A Minibinder for an SH3b Domain, Substitution by Substitution

A tyrosine, set beside a proline in a surface loop, marks the site studied here. It belongs to an SH3b domain-containing protein from Streptomycetaceae, which was paired with a helical minibinder of 70 residues. All structures and binding outcomes described here were computed rather than measured.

Target sequence: MLASSTVYYTSSTTVTPVHAGPSTSYTKVGDLPKHSGITIICQTQGQSKSGPYGTSTIWDKIGNGRYVPDSYVYTGSDGYVAPKC

Starting binder: MKGLSPEQRFQAIEKAHAMIAKIIQNGESKDLSDEQIVKILKAMGMEDEEDIEFVLKKAKEYLKWLKENA

Structure prediction before any mutation:
């Protein structure tokens, strides 16, 4: 599976939570700094999460055990911009 | 400015978020009306009504989230 080469940016006004899976019920593994550039490996459905860019059930995988809510990432789209996980 | 590109729309949204956060989180106001947000967007140089409407919707989503989570 080819990962997306596109870089997307997280919110400039708040840090982005990182969880071990596609829900806040998974262990929080850290935060990304404001305005972090990320590459989305794949995207999956998970817990509905409100963020700076609205509300979404999409979570972005950015590494092994590293998922961020898509509502904290500006992709210019309400849907998937990377392969489904 | 007339007719923003997708990248320019993103930058306008981020600038609007920053201005709203400053106003709300720094205690300058508790809330912003649609009209107040539109005035902010126009002060930033936005002129196109479709761009203003798009960014206003995004700014309102942000304001709602900010009031609930900040």
């Amino acid at each position: 599976m080819l990962a997306s080469s596109t870089v997307y940016y997280t919110s400039s006004t708040t840090v982005t939570p990182v969880h071990a899976g596609p829900s806040t019920s998974y262990t929080k593994v850290g935060d990304l700094p404001k305005h972090s550039g990320i590459t989305i490996i794949c995207q999956t459905q998970g817990q509905s999460k409100s963020g700076p860019y609205g509300t979404s059930t999409i979570w972005d995988k950015i590494g092994n055990g590293r998922y961020v809510p898509d509502s904290y990432v500006y992709t210019g789209s309400d849907g998937y911009v990377a392969p489904k996980c | 400015m007339k007719g923003l590109s997708p990248e320019q729309r993103f930058q306008a949204i981020e600038k609007a978020h920053a201005m709203i956060a400053k106003i709300i989180q720094n205690g300058e106001s508790k809330d912003l009306s649609d009209e107040q947000i539109v005035k902010i967007l126009k002060a930033m140089g936005m002129e196109d009504e479709e761009d203003i409407e798009f960014v206003l919707k995004k700014a309102k989503e942000y304001l709602k989230w900010l009031k609930e989570n900040a």

That tyrosine, Tyr53, was approached by the binder's first helix, which also reached the target's Tyr9, Ser12 and Tyr74. The third helix lay along the target's Ser50 to Gly54 and met its Thr13, Thr14 and Tyr72. Each step altered the incumbent, the best design so far, and was judged against it.

Step 1. The binder received leucine in place of Phe10, which lay against the target's Tyr9 and Tyr74, and tryptophan in place of Tyr62, which hydrogen-bonded to the target's Thr13 and touched its Pro52. The predicted interaction suffered greatly. No reliable pose emerged, perhaps because a ring was lost at one position and a hydroxyl at the other.

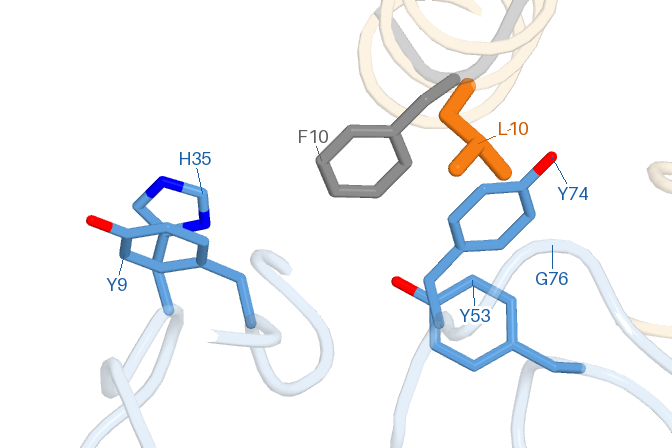
Leucine in place of Phe10, overlaid on the earlier pose near target Tyr9 and Tyr74, with the old side chain gray, the new one orange and target residues blue. In every panel, a dashed line is a polar contact in that particular model; a bond that most other predictions lack is treated as absent in the text.

Step 2. Phenylalanine went in place of Ile13, which rested on the target's Tyr74, and serine in place of Glu14, which hydrogen-bonded to the target's Ser12 and Tyr53. Modelled binding was far worse. The binder could not be placed with confidence. Serine was probably too short for glutamate's bonds, and phenylalanine may have crowded Tyr74.

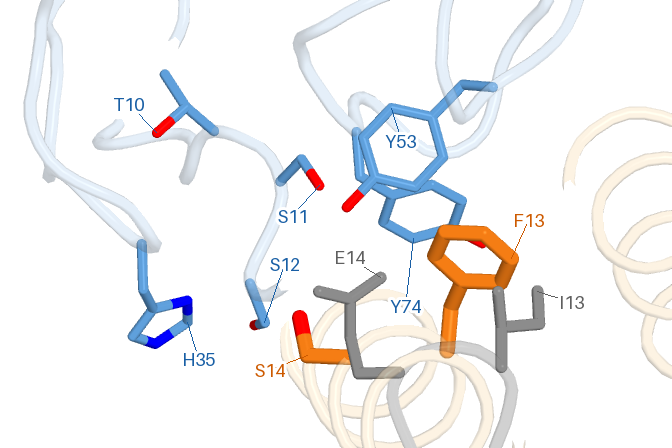
Phenylalanine and serine in place of Ile13 and Glu14, near target Ser12, Tyr53 and Tyr74.

Step 3. Methionine was put in place of both Phe10, the neighbor of the target's Tyr9 and Tyr74, and Tyr62, the partner of its Thr13 and Pro52. The expected effect on affinity was severely detrimental. The pose became uncertain; flexible chains may have been poor replacements for two rigid rings.

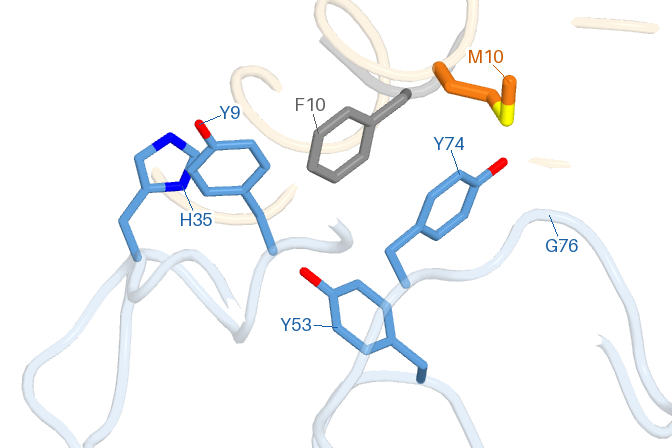
Methionine in place of Phe10, overlaid on the earlier pose near target Tyr9 and Tyr74.

Step 4. The same two positions, with the same original contacts, took tyrosine in place of Phe10 and histidine in place of Tyr62. The computed complex appeared far less stable than the incumbent's. No dependable arrangement was found, so keeping both positions aromatic was evidently not enough.

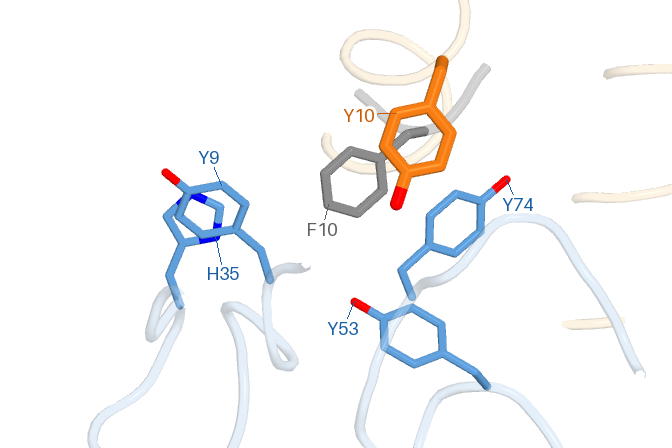
Tyrosine in place of Phe10, overlaid on the earlier pose near target Tyr9, His35 and Tyr74.

Step 5. Lysine went in place of Glu61, which touched the target's Gly54, and arginine in place of Trp65, which covered the target's Thr14, Ser50, Gly51, Pro52 and Tyr72 and hydrogen-bonded to the Ser50 backbone. Predicted recognition was much poorer. The binder had no convincing placement. Losing the broad indole ring was a likely cause, although lysine may have contributed.

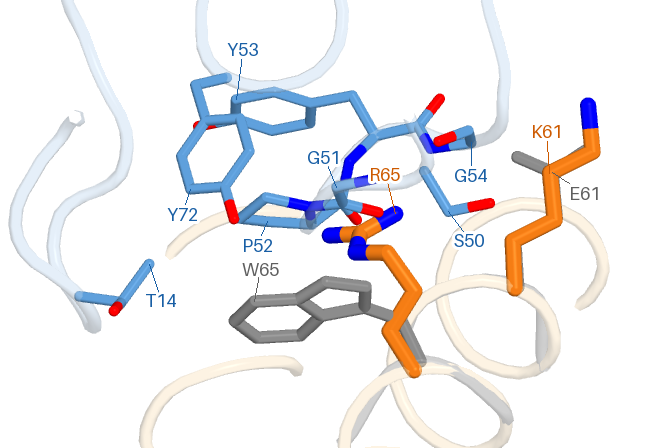
Arginine and lysine in place of Trp65 and Glu61, overlaid on the earlier pose along target Ser50 to Gly54.

Step 6. The binder received histidine in place of Phe10, beside the target's Tyr9 and Tyr74, and asparagine in place of Glu61, beside its Gly54. The pair was expected to raise affinity, and the variant became the incumbent. His10 kept the Tyr74 contact, Asn61 only grazed Tyr53 and Gly54, and the binder's Lys58 gained a salt bridge to the target's Asp78. Removing a negative charge may have favored that bridge, but neither substitution was tested alone.

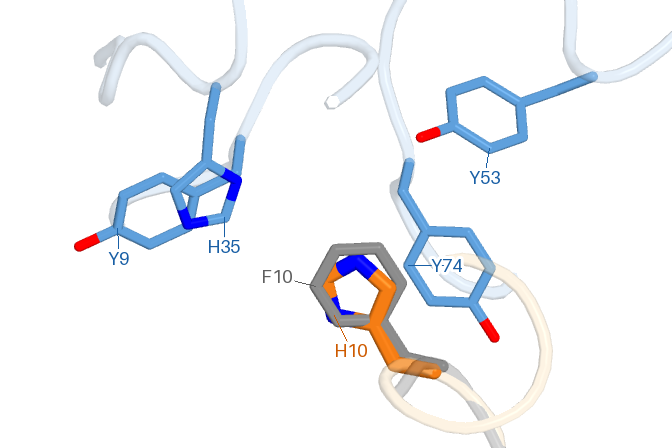
Histidine in place of Phe10, near target Tyr9 and Tyr74.

Step 7. Leucine went in place of Lys30, a loop residue with no lasting target contact, and of Lys58, the partner of the target's Asp78. The predicted interaction was essentially unaffected, and the incumbent stayed. Leu30 remained out of contact and Leu58 brushed the target's Pro52, Tyr53 and Tyr74, while the binder's Asn61 gained a hydrogen bond to the Tyr53 backbone. That bond may have offset the lost salt bridge.

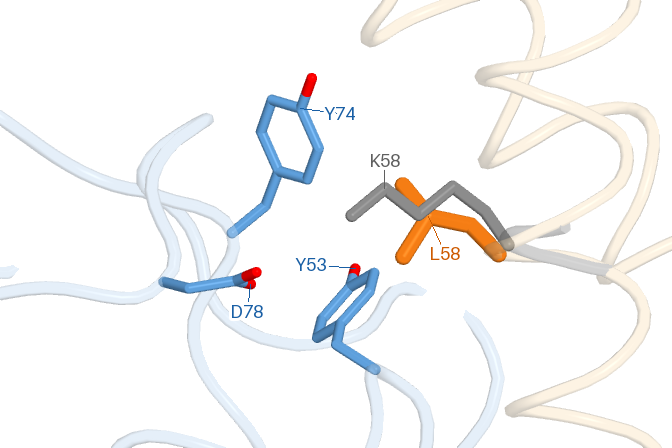
Leucine in place of Lys58, near target Tyr53, Tyr74 and Asp78.

Step 8. Threonine went in place of Ile13, on the target's Tyr74, and leucine in place of Lys58, opposite its Asp78. Modelled binding was better, and both substitutions joined His10 and Asn61 in a new incumbent. The binder's Thr13 still met Tyr74, and Leu58 made only glancing contacts. Elsewhere, His10 reached the target's Tyr9, Lys57 took over the bridge to Asp78, and Asn61 bonded to the Tyr53 backbone. Comparison with step 7 suggested that the smaller threonine helped the helices settle, though the variants also differed at position 30.

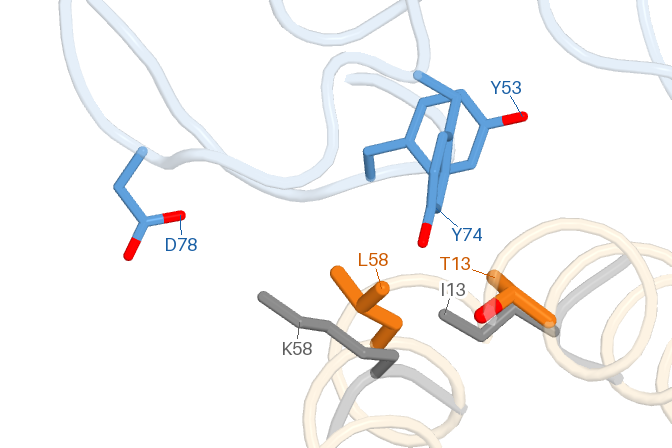
Threonine and leucine in place of Ile13 and Lys58, near target Tyr53, Tyr74 and Asp78.

Step 9. Serine went in place of Glu14, which bonded to the target's Ser12 and Tyr53, and tryptophan in place of Lys57, which paired with its Asp78. The expected effect on affinity was strongly detrimental. No trustworthy pose remained, plausibly because polar anchors on both helices had been removed together.

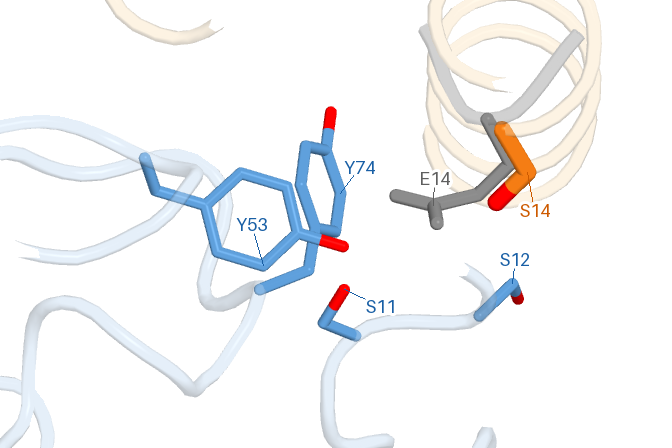
Serine in place of Glu14, near target Ser12 and Tyr53.

Step 10. The binder took glutamate in place of His17, which lay against the target's Tyr53, and leucine in place of Ala18, which skimmed the target's Thr13. The modelled complex appeared much less stable than the incumbent's. Both new residues kept those contacts, but the binder's Glu14 no longer nestled against Tyr53. A second carboxylate one helical turn away may have disturbed it, although the contacts scarcely explained so large a loss.

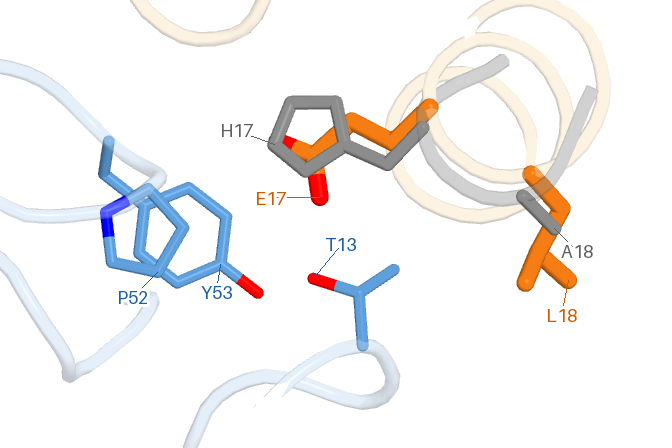
Glutamate and leucine in place of His17 and Ala18, near target Thr13, Pro52 and Tyr53.

Step 11. Lysine went in place of His10, which met the target's Tyr9 and Tyr74, and serine in place of His17, which met its Tyr53. Computed recognition was far poorer. The binder's position was left unresolved, perhaps because neither replacement offered the tyrosines a flat ring.

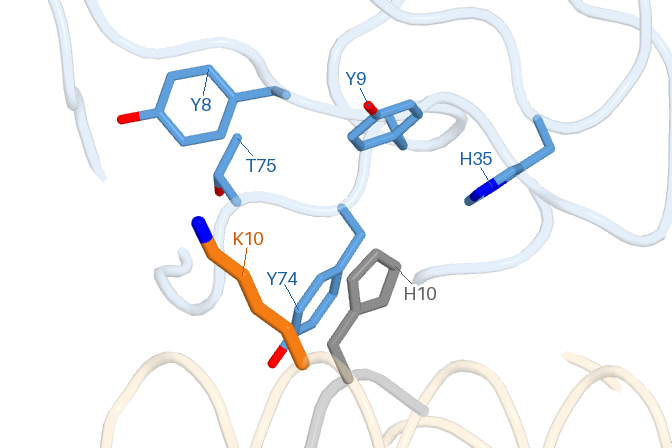
Lysine in place of His10, near target Tyr9, His35 and Tyr74.

Step 12. Proline went in place of Ala18, at the fringe of the target's Thr13, and aspartate in place of Asn61, which touched the target's Gly54 and bonded to its Tyr53 backbone. The pair was expected to lower affinity sharply. No reliable complex was obtained. Proline tends to break helices, and aspartate lacks asparagine's hydrogen-bond donor; either could have been responsible.

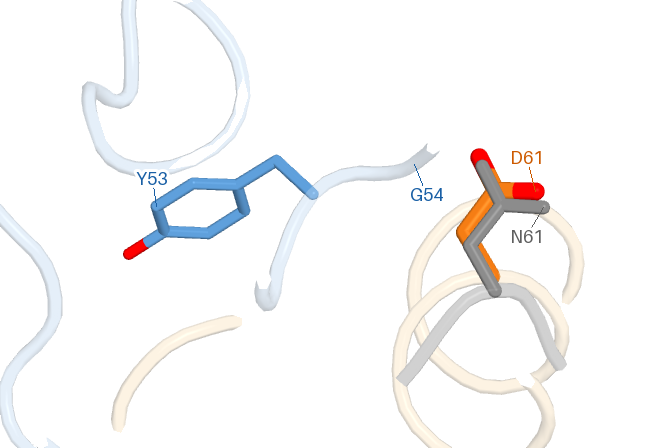
Aspartate in place of Asn61, near target Tyr53 and Gly54.

Step 13. Alanine was put in place of Pro6, which just reached the target's Tyr74, and of Glu14, the partner of its Ser12 and Tyr53. The predicted interaction suffered heavily. Ala6 kept the faint contact, whereas Ala14 made no hydrogen bonds and merely brushed Ser12. The missing carboxylate was therefore the likelier cause.

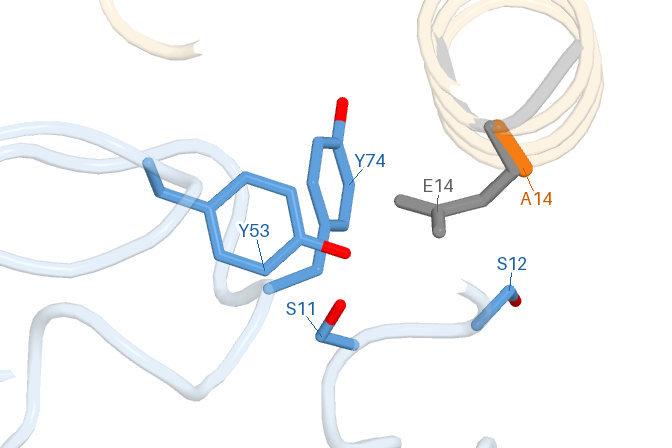
Alanine in place of Glu14, near target Ser12 and Tyr53.

Step 14. Valine went in place of both the binder's Thr13, on the target's Tyr74, and its Glu14, bonded to the target's Ser12 and Tyr53. Modelled binding was worse. Val13 preserved the Tyr74 contact, but Val14 only grazed Ser12. As in step 13, a nonpolar side chain apparently could not make up for glutamate's hydrogen bonds.

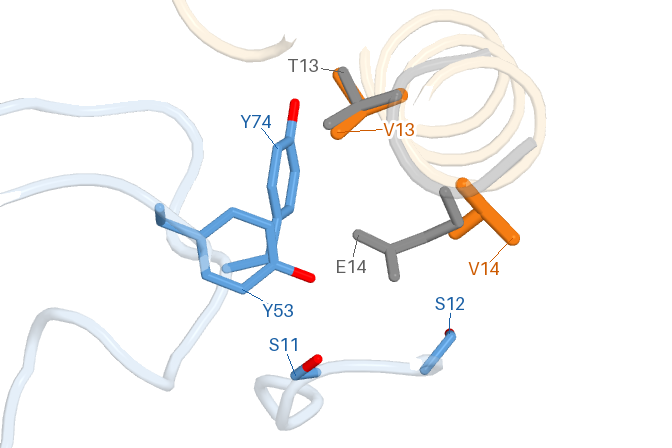
Valines in place of Thr13 and Glu14, near target Ser12, Tyr53 and Tyr74.

Step 15. The binder received glutamate in place of Lys57, the partner of the target's Asp78, and tyrosine in place of Trp65, which spanned the target's Thr14, Ser50 to Pro52, and Tyr72. The expected effect on affinity was very detrimental. No pose could be trusted. Glutamate probably repelled Asp78, and the smaller ring may have covered too little of the patch.

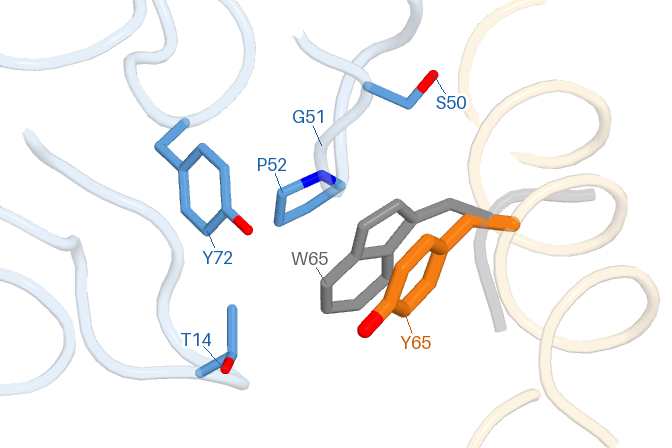
Tyrosine in place of Trp65, overlaid on the earlier pose near target Thr14, Ser50, Pro52 and Tyr72.

Step 16. Valine went in place of His10, against the target's Tyr9 and Tyr74, and leucine in place of Tyr62, against its Thr13 and Pro52. The computed complex appeared far less stable than the incumbent's. Its geometry was uncertain, possibly because two rings and a hydrogen bond had been given up.

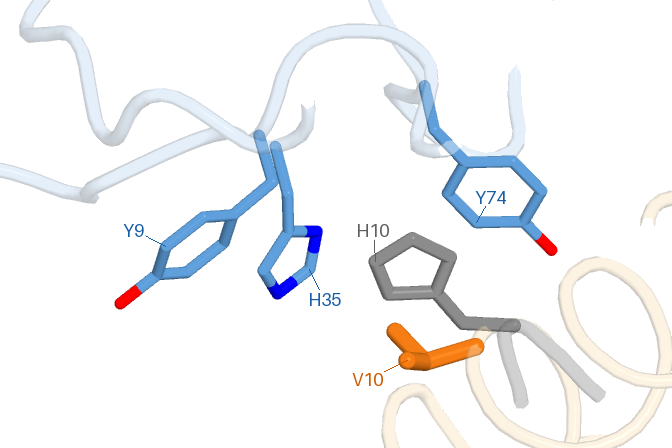
Valine in place of His10, overlaid on the earlier pose near target Tyr9, His35 and Tyr74.

The incumbent from step 8 was thus the best design, carrying His10, Thr13, Leu58 and Asn61. It was predicted to bind far better than the starting binder, with a confidently modelled interface.

Final binder: MKGLSPEQRHQATEKAHAMIAKIIQNGESKDLSDEQIVKILKAMGMEDEEDIEFVLKLAKNYLKWLKENA

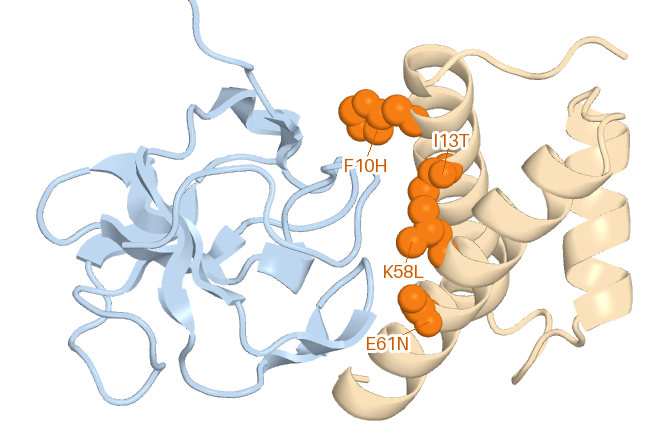
The final complex, with the target pale blue, the binder pale orange and side chains that differ from the start as orange spheres.

On the binder's first helix, the predictions favored glutamate at 14, hydrogen-bonded to the target's Ser12 and Tyr53; every variant without it fared worse. They also favored histidine at 10 against the target's Tyr9 and Tyr74, a compact threonine at 13 against Tyr74, and histidine at 17 against Tyr53.

On the third helix, they favored tryptophan at 65 over the target's Ser50 to Pro52, tyrosine at 62 bonded to the target's Thr13, a neutral amide at 61 for the Tyr53 backbone, and lysine at 57 facing Asp78. Position 58 accepted leucine. Because all substitutions came in pairs, these individual preferences remained inferences. The predictions argued against shortening Glu14, replacing Tyr62 or Trp65 even with other aromatics, introducing acids at 17, 57 or 61, and putting proline into the middle of the first helix.